The target is a ProQ/FinO domain-containing protein from the Sinorhizobium/Ensifer group, and the sequence used here may cover just one domain. The binder is an 89-residue helical minibinder.

Target sequence: MGQKPATTKFSRKNSSPVLAREREVAKTEAINTLLTRSIAILPAKLGDPIRPFALGLWNDIRPLLKPEISVTALRKAMATYVHSRSYQIAVARPGSFRHDINGEPVEPVSDADRLDALKKHESFKEGDGLSRPEPAAPAPLSKTEAIRLSLLRRKETRR

Starting binder: SEEFLRKLIKVFQELLDNEEILRFMFDMMNEEQQNGFLLLLDIQIEYERLKRNGEVDESADSFFIRKFRELPEEQKEQIRSLSRFFRDD

In silico complex, binder last:
Amino acid sequence: MGQKPATTKFSRKNSSPVLAREREVAKTEAINTLLTRSIAILPAKLGDPIRPFALGLWNDIRPLLKPEISVTALRKAMATYVHSRSYQIAVARPGSFRHDINGEPVEPVSDADRLDALKKHESFKEGDGLSRPEPAAPAPLSKTEAIRLSLLRRKETRR
Amino acid sequence: SEEFLRKLIKVFQELLDNEEILRFMFDMMNEEQQNGFLLLLDIQIEYERLKRNGEVDESADSFFIRKFRELPEEQKEQIRSLSRFFRDD
């Protein structure tokens, strides 16, 4: 009776991490230069793993912003990094985790967020038209209404 | 009291024009702040509907301030929490 099932293959979190290349390192360096110190969650050099951000991580990063730098500059630098293809792939991969500011895993990426990142990465029209639900709600939603619906769904998957 | 709202409305309107940044920032908010953001979206949707129908003459700032004053205290606090999320200080 000795062996624990905890040694199952489900604990293989790092079987295929996404690694930072020159573009990602440049983007994370742009973030780190705005901060009073570099943060461990960001890859610093080629080959460092790309770690998806914990929800609410802004509350941990914002206090590190240099006083002479605008909050807008930080928002833009962070958005540039998280919208990168490599970051989206890192979020989408099976078994991906979200990490705190020190680079430590805190929770799995939700299945909904993984699927959303996969869709952004594919930027597909053919797959969308294949077995997609019919475009049943084509006209009624304004842009603002569509934004609200999208955000409400994201909030609900957070729990 | 009203100055924090004017600043918040400006950032909110800018985010509506950049959905990628908006989605990123929303994921970075805590639950109270997300609820506040959804309230601002509700107010914006109502304003756009009224404006489209010719039923409102006031500016967006004035409309938001008036709607904020009508909110229950709990919802006012959600918006204040959201304002602190965007604070430049």

The site has two main parts. One spans target F53 to H83, with a loop at F53 to G56 and helical residues such as W58, R62, R75 and A79. The other is the target helix from K143 to R158, where I147 and L151 lie among arginines and lysines.

All structures and outcomes here are computed predictions, and none has been checked by experiment. Each mutant is built on, and compared with, the best binder so far, called the working design. Replacements are always in the binder.

## Mutant 1: R23K

R23K, in helix 2, leaves predicted binding unchanged. The arginine rests against target R154, near the like charges of that residue and K120. Lysine also rests against R154 and is still positive, so any repulsion probably persists. The working design keeps R23.

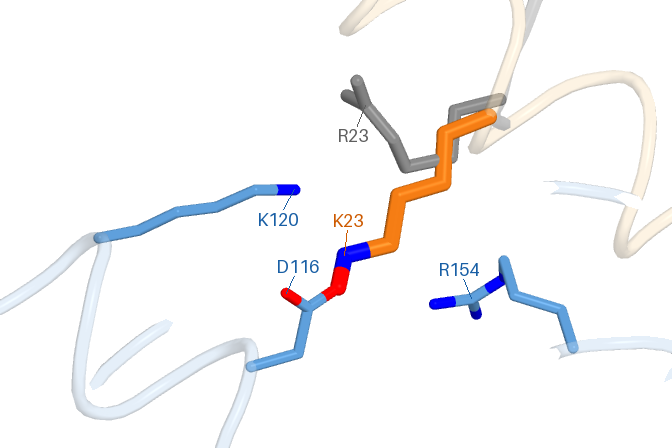
R23K with target D116, K120 and R154, showing the old side chain in gray, the new one in orange and target residues in blue. Dashes in these pictures mark polar contacts in a single prediction; only those that persist from model to model count as bonds in the text.

## Mutant 2: E48Q

With E48Q in helix 3, the predicted effect is neutral. Glutamate and glutamine both hydrogen-bond to target T144, which suggests that this contact needs a polar group but no charge. E48 stays.

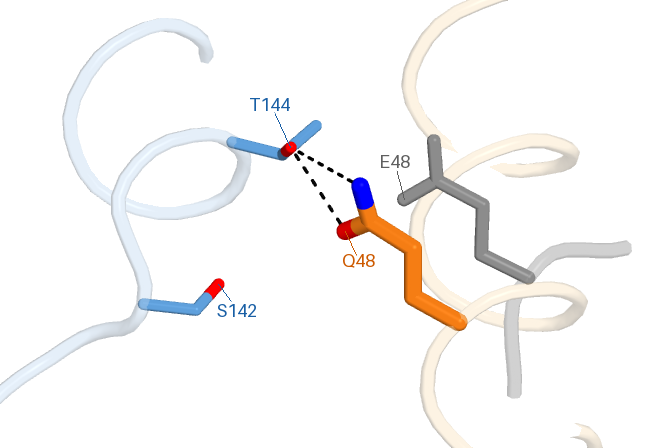
E48Q with target S142 and T144.

## Mutant 3: E19A and M25Q

The helix 2 pair E19A and M25Q scores level with the working design. Alanine gives up the glutamate's contact with target I147. Glutamine loses the methionine's packing against target W58, but stays against R75 and hydrogen-bonds to it. Elsewhere, binder D17 gains a salt bridge to target K143, while binder D27 loses its backbone bond to target G56. Gains and losses may cancel, and neither replacement is kept.

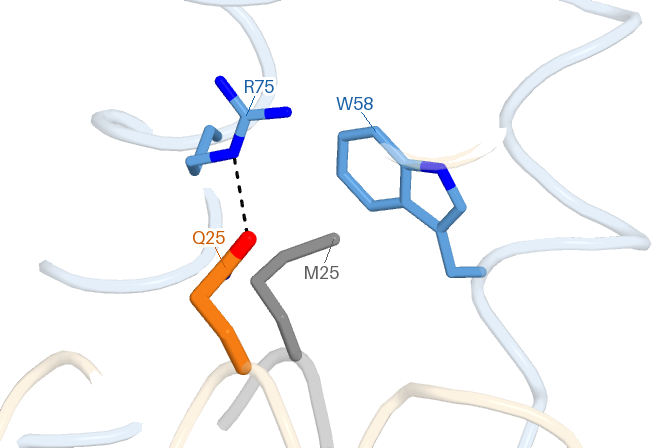
M25Q with target W58 and R75.

## Mutant 4: D42E and F86D

Predicted binding is unchanged by D42E in helix 3 together with F86D in helix 5. The longer acid at 42 preserves both the packing and the salt bridge with target R148. At 86, aromatic packing against target R75 becomes a salt bridge, plausibly an even trade, since arginine can accept either kind of partner. The pair is not adopted.

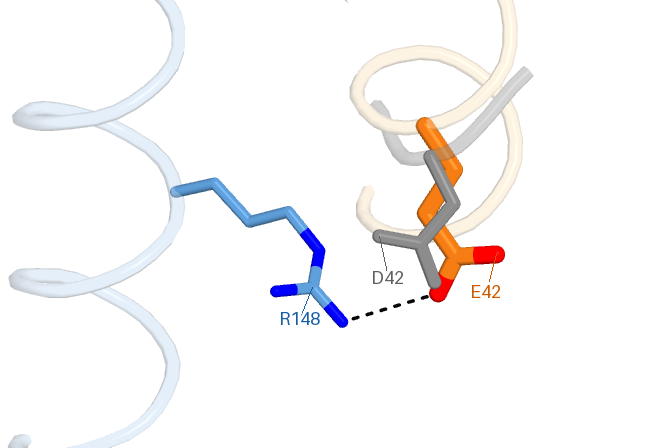
D42E with target R148.

## Mutant 5: E31S and F86Y

Combining E31S in helix 3 with F86Y in helix 5 has no clear predicted effect. Serine turns the salt bridge with target K155 into a hydrogen bond, and tyrosine lies against target R75 as phenylalanine did. Binder M28 comes away from target L57 and W58, while binder D27 gains a salt bridge to target R158. The working design remains as it was.

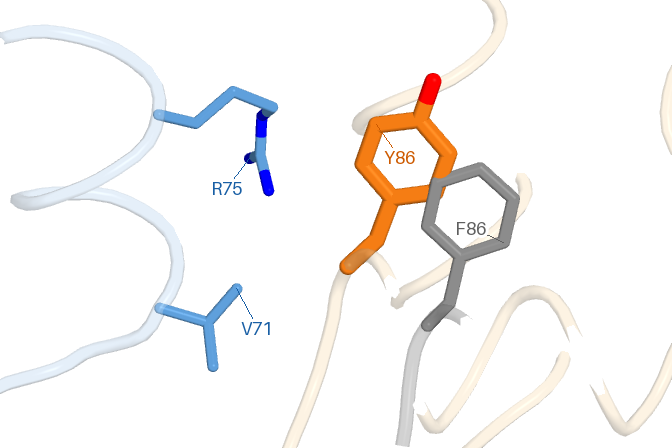
F86Y with target V71 and R75.

## Mutant 6: I21M

I21M, in helix 2, improves predicted binding. Isoleucine only grazes target A79 and H83, whereas methionine settles against A79. The longer, unbranched side chain probably reaches this small nonpolar surface more easily. Although binder F24 loses contact with target F53, the mutant becomes the working design.

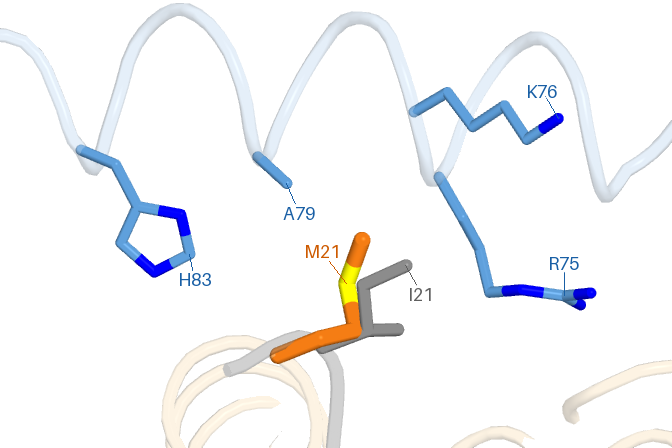
I21M with target R75, K76, A79 and H83.

## Mutant 7: L41F and D88F

The predicted effect of L41F in helix 3 plus D88F in the C-terminal tail is negative. Phenylalanine at 41 extends the leucine's contacts with target I147 and R148 to T144 and L151, but neighboring binder D42 stops packing against R148. At 88, the aspartate's contact with target S70 and hydrogen bond to the V71 backbone vanish, with nothing stable in their place. Crowding at 41 or the loosened tail could be responsible. Both replacements are dropped.

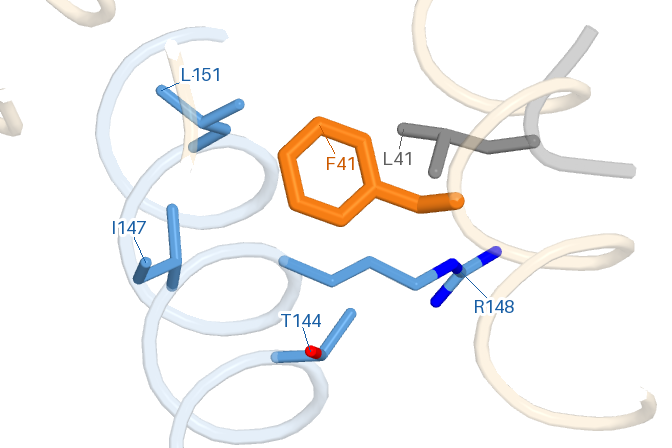
L41F with target T144, I147, R148 and L151.

## Mutant 8: D88N

With D88N alone, predicted binding holds steady. Asparagine loses the contact with target S70 but keeps the hydrogen bond to the V71 backbone, so a neutral polar group seems sufficient in this setting. D88 is retained.

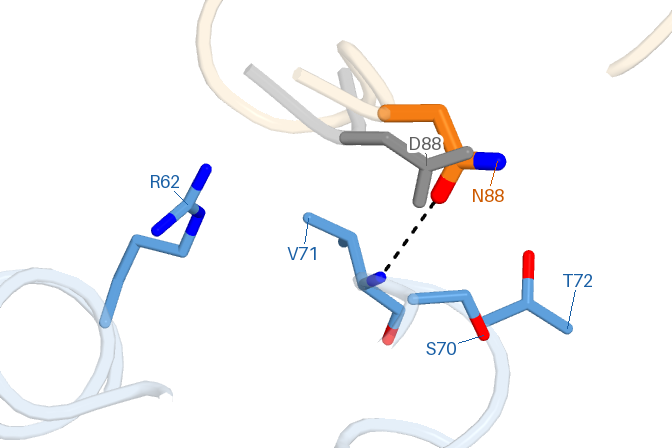
D88N with target R62, S70, V71 and T72.

## Mutant 9: Q44N

Q44N, in helix 3, scores about the same as the working design. The shorter amide still touches target T144 and adds a hydrogen bond to it. That bond may gain little over hydrogen bonding with water. Q44 stays.

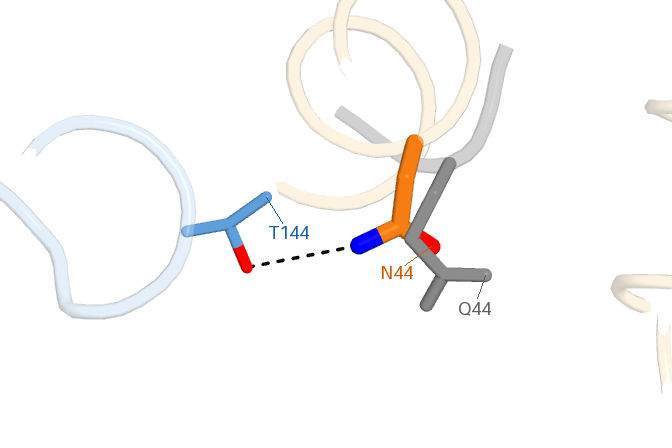
Q44N with target T144.

## Mutant 10: D27Y and E31D

Predicted binding is improved by D27Y in helix 2 with E31D in helix 3. D27 touches target L55, bonds backbone to backbone with G56 and forms a salt bridge with R154. Tyrosine exchanges these for packing against target L151 and R154, while the shorter acid at 31 keeps the salt bridge to target K155. Binder N18 also gains contacts with target A79 and H83. A ring covering leucine and arginine is a plausible source of the gain, but neither replacement is tested alone. Both enter the working design.

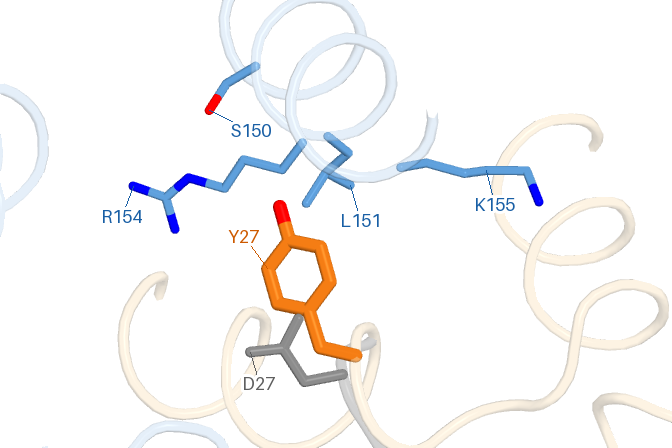
D27Y with target S150, L151, R154 and K155, the old binder overlaid on the new pose.

## Mutant 11: R23F and N30D

A mutant with R23F in helix 2 and N30D in the following loop scores above the working design. R23 by now forms salt bridges with target D113 and D116, but sits near the positive R98 and R154. Phenylalanine gives up all of these charge interactions and packs against target S150 and L151. At 30, asparagine has no lasting contact, whereas aspartate hydrogen-bonds to target N59.

The binder also shifts, bringing its M21 against target K76 and its F24 against A79, and undoing the new contacts of its N18. Less repulsion, added packing and the new bond may all contribute. Both replacements carry forward.

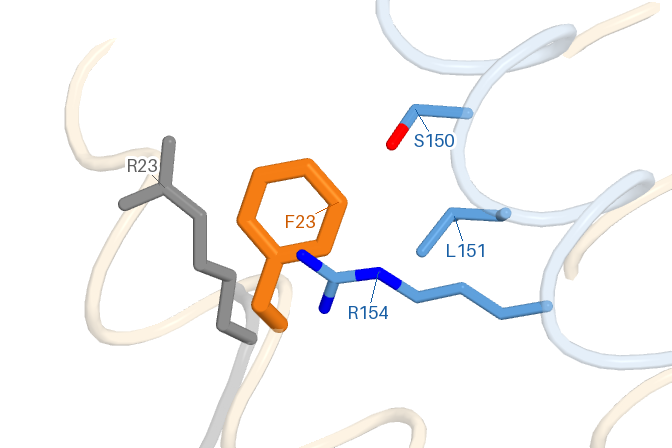
R23F with target S150, L151 and R154, the old binder overlaid on the new pose.

## Mutant 12: D88N

On this background, D88N reduces predicted binding. Both residues touch target V71, hydrogen-bond to its backbone and use their own backbone to bond to target R62. Binder D31 even gains a salt bridge to target R159, so the contacts do not explain the drop. D88 stays.

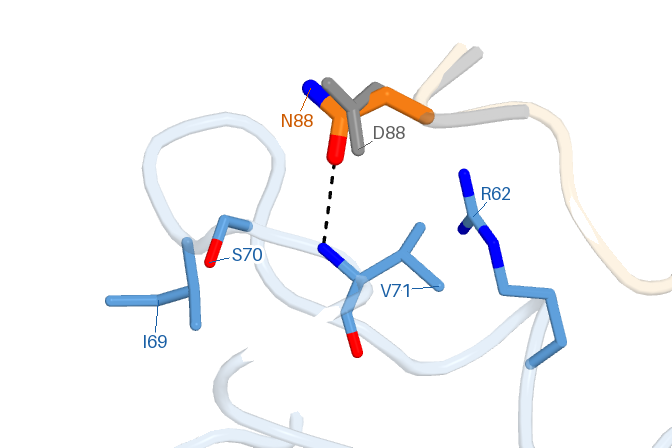
D88N with target R62, I69, S70 and V71.

## Mutant 13: V11D

V11D, in helix 1, has a positive predicted effect. Valine barely reaches target R75, and aspartate has no persistent target contact. The gains appear elsewhere: binder F24 packs against target R75 and binder M28 makes a backbone bond with target W58, although binder Y27 leaves target R158. The effect may be indirect, through a small adjustment of the helices or attraction to the basic site. D11 joins the working design.

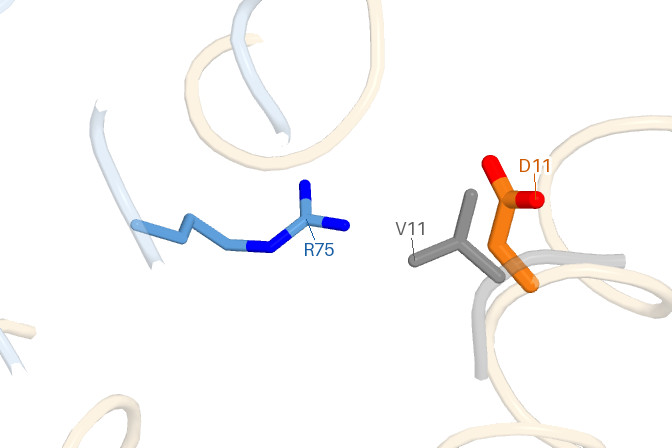
V11D with target R75.

## Mutant 14: D88N

With D11 in place, D88N scores below the working design. Asparagine keeps the backbone bond to target R62 and touches V71, but loses the S70 contact and the hydrogen bond to the V71 backbone. Binder F24 also leaves target R75. D88N is neutral in mutant 8, where residue 88 has no bond to target R62, so the charge may matter once the tail sits by that arginine. D88 is kept.

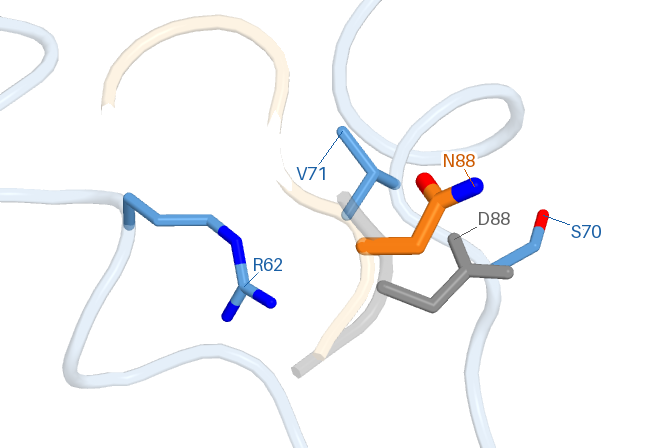
D88N with target R62, S70 and V71.

## Mutant 15: E19D

Predicted binding is sharply reduced by E19D in helix 2. Glutamate lies along target K143 and I147, whereas the shorter aspartate leaves both and forms a salt bridge with target R132. Binder M21 loses target R75 and K76, and binder F24 also loses R75. Alanine at 19 is tolerated in mutant 3, in an earlier design and alongside M25Q, so lost packing may not be the whole cause. The new pairing with R132 may disturb how helix 2 sits. E19 stays.

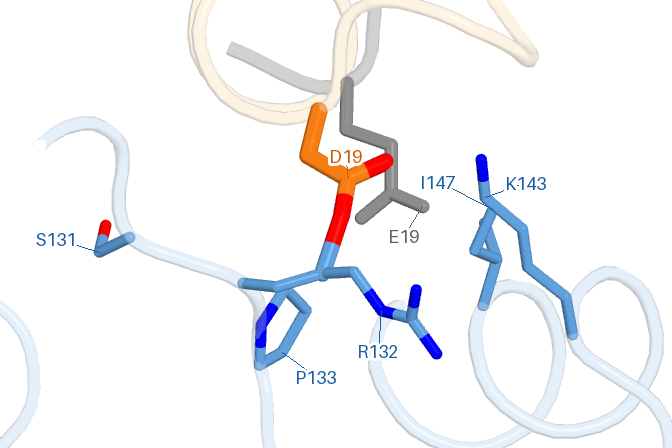
E19D with target S131, R132, P133, K143 and I147.

## The resulting design

The best design is mutant 13, carrying V11D, I21M, R23F, D27Y, N30D and E31D. It scores far above the starting binder, and its interface is predicted with confidence.

Final binder: SEEFLRKLIKDFQELLDNEEMLFFMFYMMDDEQQNGFLLLLDIQIEYERLKRNGEVDESADSFFIRKFRELPEEQKEQIRSLSRFFRDD

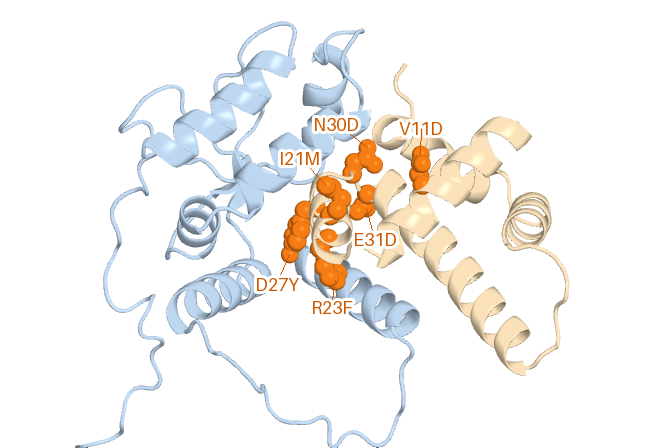
The whole final complex, with the target in pale blue, the binder in pale orange and side chains that differ from the start as orange spheres.

## What the target wants

The predictions favor a nonpolar, aromatic-rich helix 2 spanning both parts of the site. Binder M21, F24, M25 and M28 cover the target surface around W58, R75, M78 and A79, with a gain traceable to methionine at 21. Binder L22, F23, F26, F37 and L41 cover target I147 and L151, and binder Y27 lies against target R154. The rings at 23 and 27 each arrive with a second replacement, so their individual value is inferred.

Around this core, the modelled interface uses acids at binder 17, 31 and 42, facing target K143, K155 and R148. Polar side chains at binder 30, 44 and 48 meet target N59 and T144, and backbone bonds hold binder 27 to 29 against target G56 and W58. The later designs favor aspartate at 11 and 88 and glutamate at 19, while positions 42, 44, 48 and 86 appear tolerant of the replacements tried.

The predictions argue against aspartate at 19, asparagine at 88 in the later designs, and paired phenylalanines at 41 and 88. A positive charge at 23, beside target R154, is probably also best avoided.